# Nanobody variants against the nitrite reductase small subunit

The target is the bacterial nitrite reductase (NADH) small subunit.

Target sequence: MSNWTKIVALNDIPKLGSRVVRSAKGEIAIFRTGDDRVFALHNACPHKGGPLSQGIVYGDKVACPLHGWKIGLADGNAEEPDEGHTACVAVKLEDGQVYLEL

Starting nanobody, numbered sequentially: QVQLVESGGGLVQAGGSLRLSCAASGSISGILYMGWYRQAPGKQRELVAAIDNYGVIIYGDFVKGRFTISRGNAKNTVYLQMNSLSVEDTAVYYCAASALVTAEIRKIYWGQGTQVTVSS

Computed backbone of the complex, before any changes:
Amino acid sequence: MSNWTKIVALNDIPKLGSRVVRSAKGEIAIFRTGDDRVFALHNACPHKGGPLSQGIVYGDKVACPLHGWKIGLADGNAEEPDEGHTACVAVKLEDGQVYLEL
Amino acid sequence: QVQLVESGGGLVQAGGSLRLSCAASGSISGILYMGWYRQAPGKQRELVAAIDNYGVIIYGDFVKGRFTISRGNAKNTVYLQMNSLSVEDTAVYYCAASALVTAEIRKIYWGQGTQVTVSS
């Protein structure tokens, strides 16, 4: 049984930007791409824990601020040659509102 | 509030070079990275290059070693050296700065854009 928690309006997440929310499982970074897709990852780069919310967002990826690991926003996986994974959080948009499955 | 002023665009023949400059002013203490995006007619705005406060540099895949981003001494100025230009590089180039607005919100600011036109 899925539980969807209303978090924030889409328009409260900046394009090519991010918004951080706290949950029982820690900080979650919510990213909005330039084409208004929304993704959520736990806010720690798999390399050394850098805050992904502060990274360079481009296309469907974010580059970790400290060492530049490229993390796929949809799957949380580091691009080769780097290896690692950041946990994803399920996201949906309904009526202009962003929901997370927490 | 961050203001960004670009310069250095213009008309150049294929194979030529241009150097773009951008200076940030205003509330610059929160800037996390600066860079360049471009937008050609009918296309989405795409990353060209960005450099963050730690020296991490990301280039768009289409750059293929032809462009170099660098930062000025004061860290509120970025430069883009563009070599081996082709017609496909024709676009409006926008300076961008990503900055923390609050501890939780990271926003990107844009310049007005500078036209780069590459003729064959």

All structures and binding outcomes described here come from computational prediction, not measurement.

## Step 1

Leucine 100 to tyrosine and isoleucine 108 to tyrosine alter the nanobody's CDR3, where Leu100 grazes target Gln54 and Ile108 rests against target Leu16. Predicted affinity decreases, so the starting design remains the baseline. The tyrosines meet target Gln54 and Gly17, while binder Arg106 loses its backbone hydrogen bond with target Ser18. The larger rings may displace the loop.

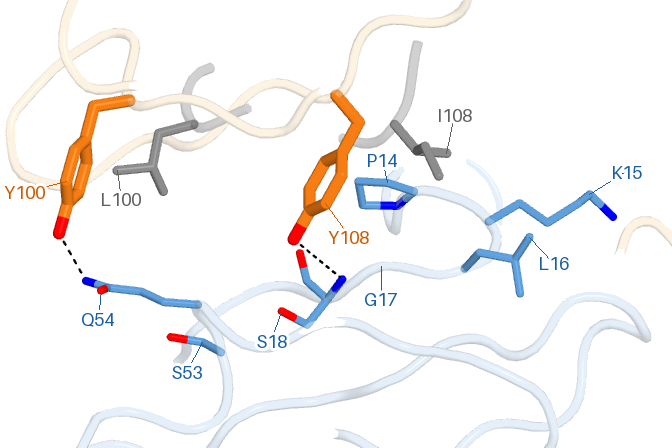
Leucine 100 and isoleucine 108 (gray) to tyrosine (orange), with target residues including Leu16, Gly17 and Gln54 (blue). Throughout, dashed lines are the polar contacts of just the one model drawn; the description keeps to bonds found in a majority of the models.

## Step 2

In CDR2, the swaps are alanine 50 to tryptophan and valine 56 to serine. Ala50 touches target Ile56, and Val56 touches target His67 and Gly68. Predicted affinity decreases sharply. The complex cannot be modelled reliably, although tryptophan plausibly overfills the space alanine occupies.

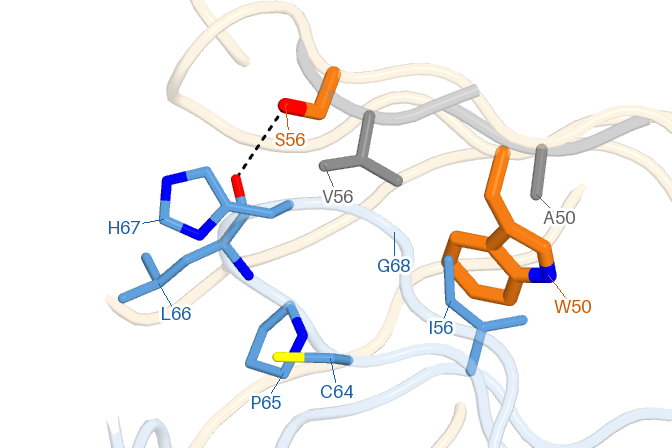
Alanine 50 to tryptophan and valine 56 to serine, with target Ile56, His67 and Gly68.

## Step 3

Isoleucine 58 to valine accompanies isoleucine 108 to proline. Ile58 contacts target Ile56, Tyr58, Ala63 and Lys70, and Ile108 contacts target Leu16. Predicted affinity increases, making this the baseline. Val58 keeps only target Ile56 and Tyr58, while Pro108 stays against Leu16. Proline may stiffen CDR3 while preserving a nonpolar contact, but neither swap is tested alone.

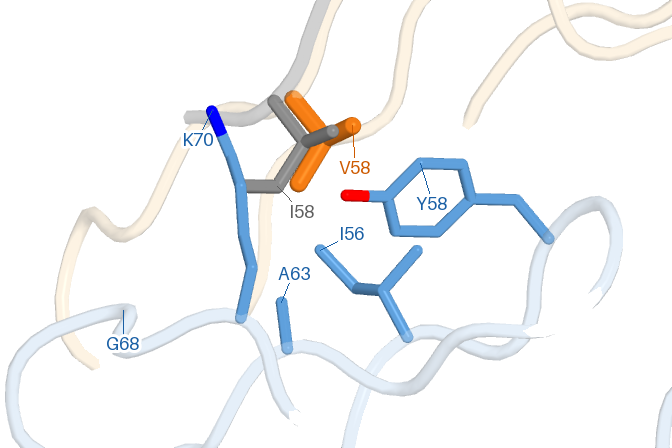
Isoleucine 58 to valine, with target Ile56, Tyr58, Ala63 and Lys70.

## Step 4

Tyrosine 54 to arginine and proline 108 to aspartate replace residues lying against target Leu66 and Leu16, respectively. The pair decreases predicted affinity. Arg54 still reaches Leu66, but Asp108 trades Leu16 for target Pro14. Charged groups probably suit these nonpolar patches poorly.

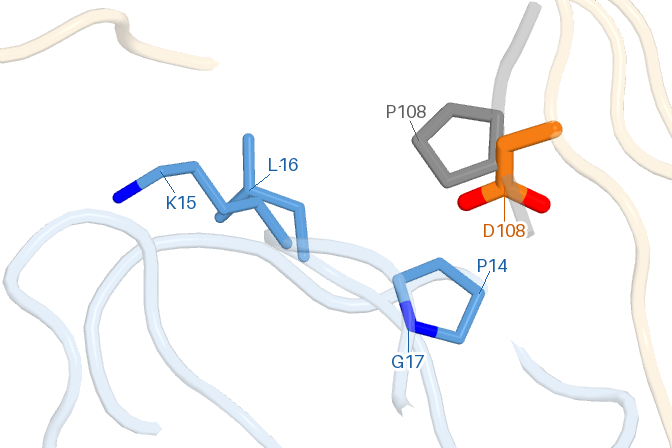
Proline 108 to aspartate, with target Pro14 and Leu16.

## Step 5

Valine 58 to isoleucine is paired with arginine 106 to asparagine. Val58 touches target Ile56 and Tyr58, while Arg106 hydrogen-bonds to target Ser53 and, backbone to backbone, Ser18. Predicted affinity increases, and both swaps enter the baseline. Ile58 now spans target Tyr58, Ala63 and Lys70. Asn106 keeps the Ser18 bond and bonds to the Ser53 backbone. Either the longer reach at 58 or the compact, neutral residue at 106 could help.

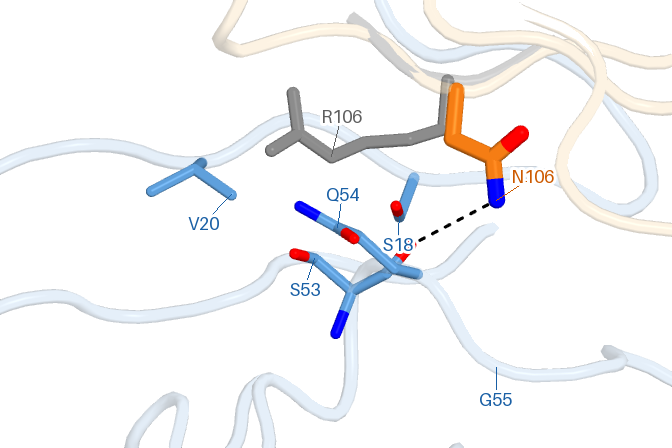
Arginine 106 to asparagine, with target Ser18 and Ser53.

## Step 6

The swaps are isoleucine 105 to aspartate and proline 108 to tyrosine. Ile105 lies against target Pro14 and Arg19, and Pro108 against target Lys15 and Leu16. A large decrease in predicted affinity follows. Asp105 only skims Arg19 despite their opposite charges, and Tyr108 shifts to target Pro14 and Gly17. Lost nonpolar packing is a likely cause.

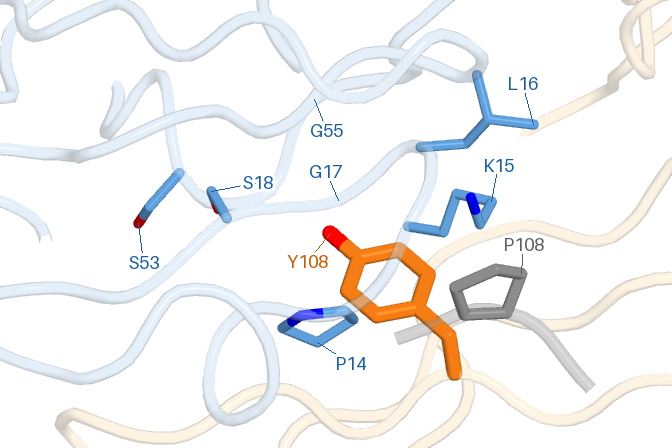
Proline 108 to tyrosine, with target Pro14, Lys15, Leu16 and Gly17.

## Step 7

Glutamate 104 to tryptophan joins isoleucine 105 to glutamine. Glu104 touches target Val20 and pairs with its backbone, while Ile105 covers target Pro14 and Arg19. Here predicted affinity decreases. Trp104 keeps both Val20 interactions and adds target Arg22. Gln105 bonds to the backbone of target Asp12 but leaves Arg19, so the added contacts may not repay the loss of isoleucine's packing.

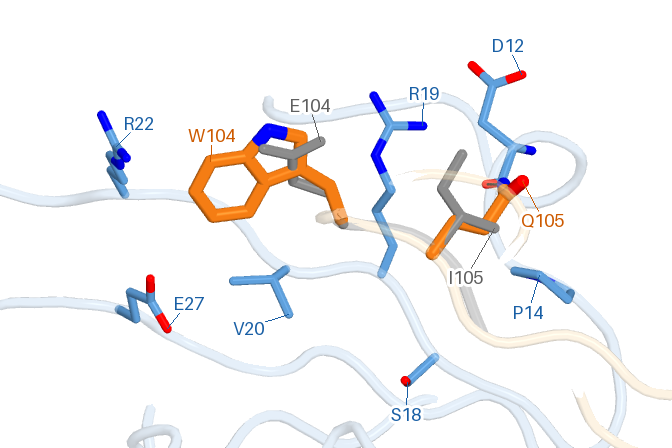
Glutamate 104 to tryptophan and isoleucine 105 to glutamine, with target Asp12, Arg19, Val20 and Arg22.

## Step 8

Isoleucine 105 to valine and proline 108 to arginine alter the residues covering target Pro14, Arg19, Lys15 and Leu16. Relative to the baseline, predicted affinity decreases. Val105 retains both partners, while Arg108 touches Leu16 and bonds to its backbone but loses Lys15. Valine's smaller surface or the loss of proline's rigidity may be responsible.

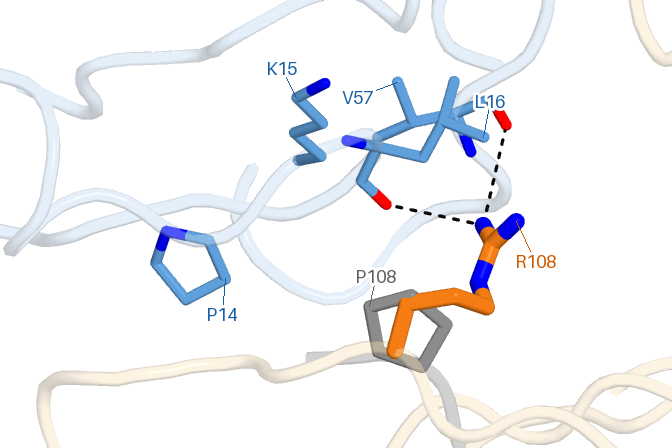
Proline 108 to arginine, with target Lys15 and Leu16.

## Step 9

This step combines glutamate 104 to aspartate, beside target Val20, with proline 108 to glutamine, beside target Lys15 and Leu16. The result is a decrease in predicted affinity. Asp104 holds Val20 and gains a salt bridge with target Arg22, while Gln108 keeps only Leu16. The charge pair may be worth too little to offset a more flexible loop.

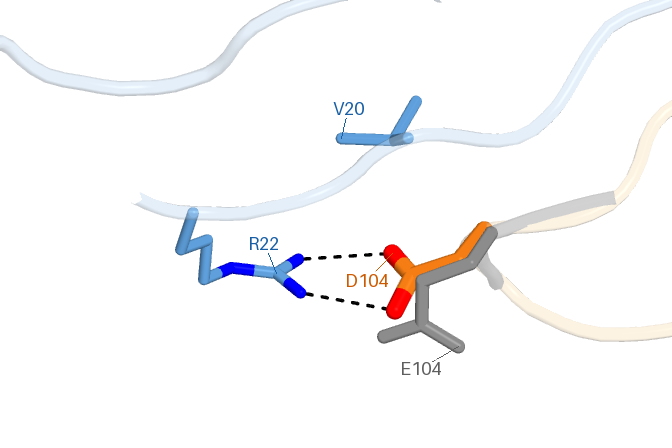
Glutamate 104 to aspartate, with target Val20 and Arg22.

## Step 10

Isoleucine 58 to methionine comes with isoleucine 105 to tyrosine. Ile58 meets target Tyr58, Ala63 and Lys70, and Ile105 meets target Pro14 and Arg19. Predicted affinity decreases markedly. Both replacements keep those partners, with Met58 adding target Ile56 and Tyr105 bonding to the backbone of target Asp12. Binder Pro108 loses target Lys15, but the contacts do not explain so large a drop.

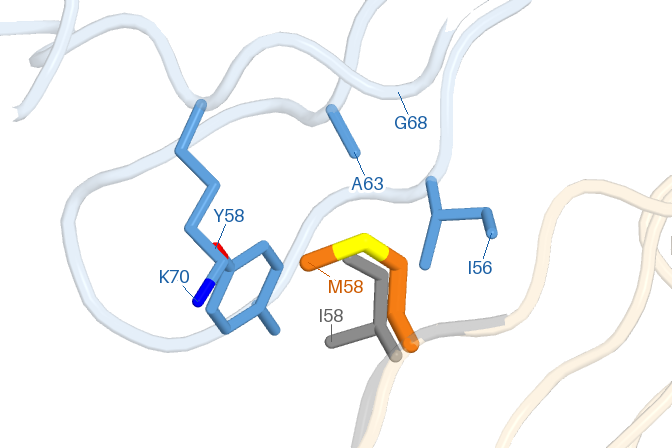
Isoleucine 58 to methionine, with target Ile56, Tyr58, Ala63 and Lys70.

## Step 11

Valine 56 to threonine is tested with proline 108 to alanine. Val56 lines target Leu66, His67 and Gly68, and Pro108 touches target Lys15 and Leu16. Together they greatly decrease predicted affinity. Thr56 exchanges its packing for a hydrogen bond to the Leu66 backbone, and Ala108 retains only Leu16. Both swaps remove nonpolar surface, which probably loosens the fit.

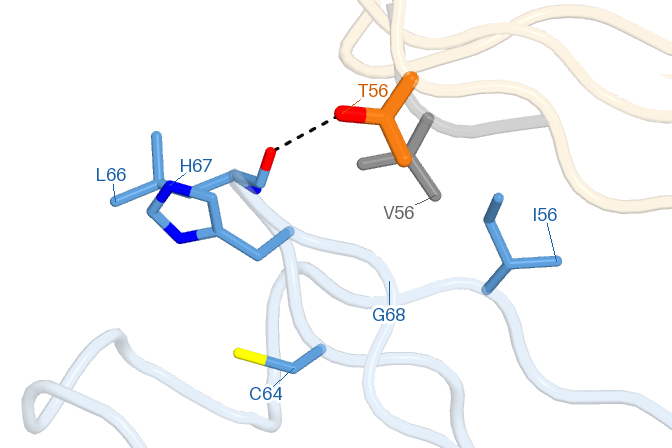
Valine 56 to threonine, with target Leu66, His67 and Gly68.

## Step 12

The swaps are tyrosine 33 to tryptophan, in CDR1, and isoleucine 58 to phenylalanine. Tyr33 contacts target Gly55 and Ile56 and bonds to the Val57 backbone, while Ile58 contacts target Tyr58, Ala63 and Lys70. Predicted affinity decreases. Trp33 keeps only Ile56, and Phe58 settles on target Ile56, Ala63 and Gly68. Binder Ala50 and Val56 lose contacts, suggesting that the larger rings disturb their neighbors.

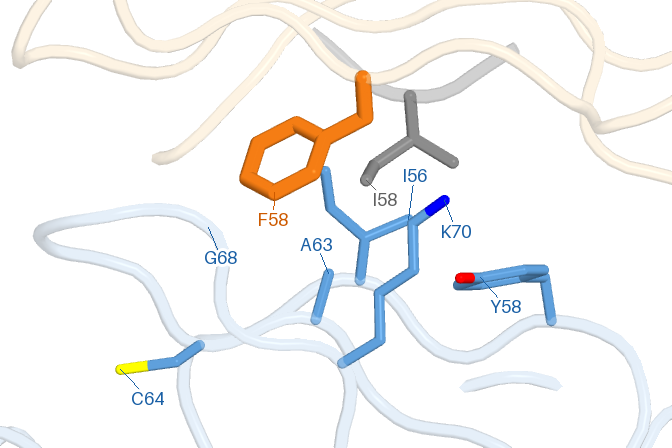
Isoleucine 58 to phenylalanine, with target Ile56, Tyr58, Ala63 and Gly68.

## Step 13

Aspartate 52 to threonine accompanies asparagine 106 to valine. In CDR2, Asp52 only brushes target Ile56, Pro65 and Leu66, while CDR3's Asn106 bonds to the backbones of target Ser18 and Ser53. With an increase in predicted affinity, this variant becomes the baseline. Thr52 nestles against Ile56 and Pro65 and bonds to the Pro65 backbone. Val106 keeps the Ser18 bond and touches target Gln54. Both small, branched side chains plausibly fit more closely, though their contributions cannot be separated.

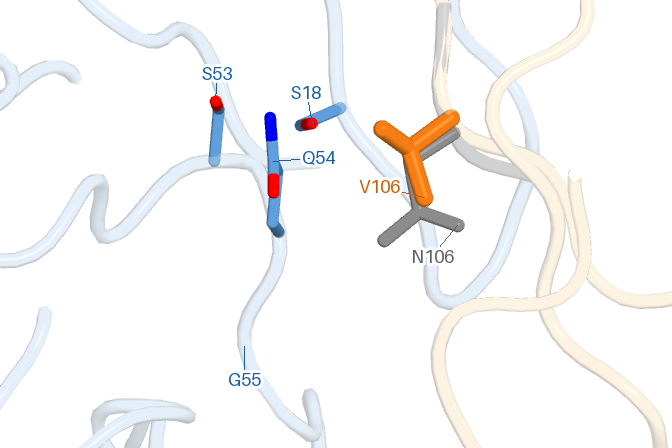
Asparagine 106 to valine, with target Ser18, Ser53 and Gln54.

## Step 14

Threonine 52 to asparagine is combined with isoleucine 58 to valine. Thr52 engages target Ile56 and Pro65, and Ile58 spans target Ile56, Tyr58, Ala63, Gly68 and Lys70. Predicted affinity is essentially unchanged, and the baseline stands. Asn52 keeps just the Pro65 backbone bond, and Val58 just Ile56 and Tyr58. These interactions may suffice, perhaps helped by a regained bond from binder Tyr33 to target Val57.

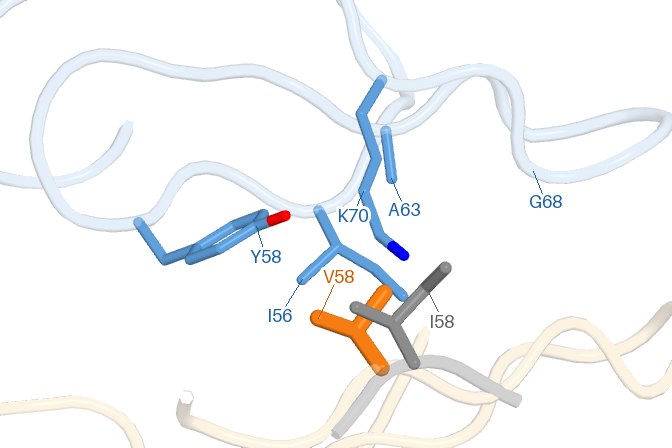
Isoleucine 58 to valine, with target Ile56, Tyr58, Ala63, Gly68 and Lys70.

## Step 15

Tyrosine 33 to lysine is paired with leucine 100 to serine. Tyr33 covers target Gly55 and Ile56, while Leu100 grazes target Gln54. The predicted affinity decreases steeply. Lys33 keeps both partners and bonds to the Gln54 and Gly55 backbones, whereas Ser100 makes no lasting contact. Burying a charge in place of a ring may cost more than those bonds return.

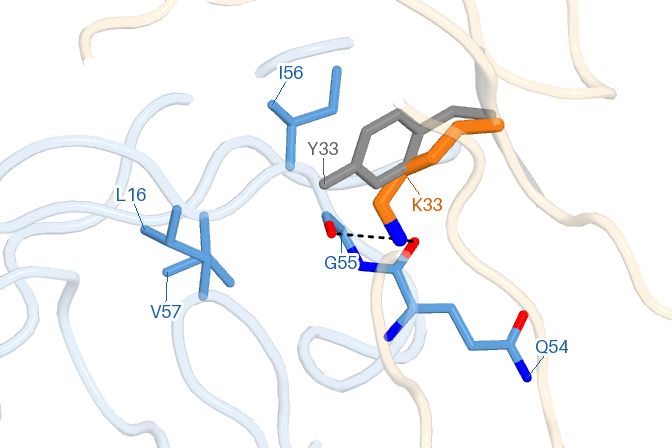
Tyrosine 33 to lysine, with target Gln54, Gly55 and Ile56.

## Step 16

Alanine 50 to tyrosine joins isoleucine 105 to glutamine. Ala50 touches target Ile56, and Ile105 touches target Pro14 and Arg19. Predicted affinity decreases by a wide margin. Gln105 again trades Arg19 for a bond to target Asp12. Tyr50 still meets Ile56, but binder Thr52 loses its packing and hydrogen bond, consistent with crowding by the ring.

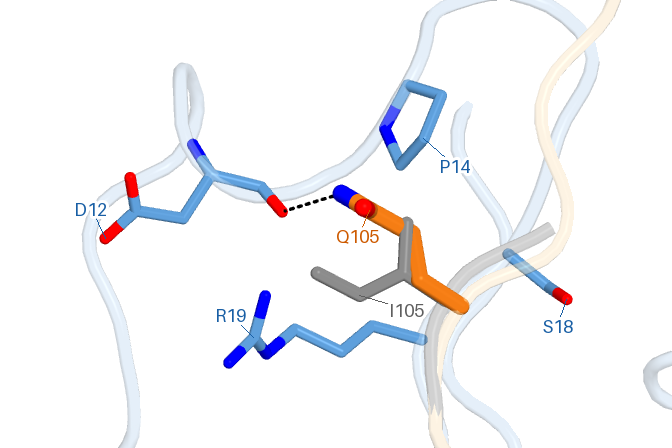
Isoleucine 105 to glutamine, with target Asp12, Pro14 and Arg19.

## What the predictions favor

The best design comes from step 13, with predicted affinity far above the start. Its net swaps are aspartate 52 to threonine, arginine 106 to valine and isoleucine 108 to proline.

Final sequence: QVQLVESGGGLVQAGGSLRLSCAASGSISGILYMGWYRQAPGKQRELVAAITNYGVIIYGDFVKGRFTISRGNAKNTVYLQMNSLSVEDTAVYYCAASALVTAEIVKPYWGQGTQVTVSS

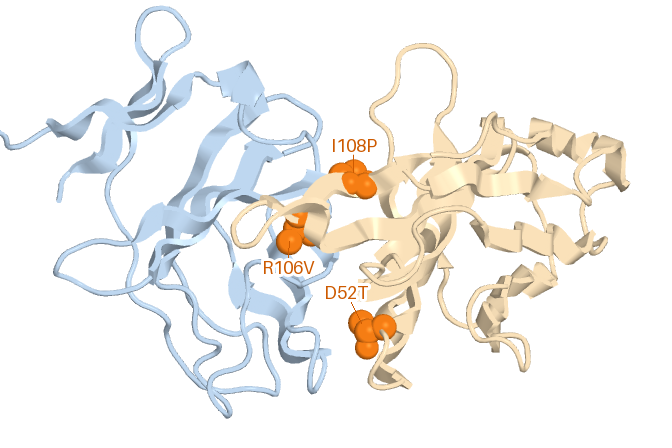
The final complex, with the target pale blue, the binder pale orange and side chains differing from the start as orange spheres.

The modelled interface rests on two target patches. Around target Ile56, Tyr58 and the Pro65 to Gly68 segment, the predictions favor a binder with aromatic Tyr33, small Ala50, a neutral hydrogen-bond donor at 52, nonpolar Val56, and isoleucine or valine at 58.

Along target Pro14 to Val20, binder positions 104 and 106 supply backbone hydrogen bonds. The favored side chains are isoleucine at 105, a compact neutral residue at 106 and proline at 108, which joins framework Tyr37 and Trp110 around target Leu16.

Because the swaps come in pairs, these preferences remain inferences. The predictions argue against large rings at binder positions 50, 58, 105 and 108, and against exchanging snug nonpolar contacts for extra hydrogen bonds or charges.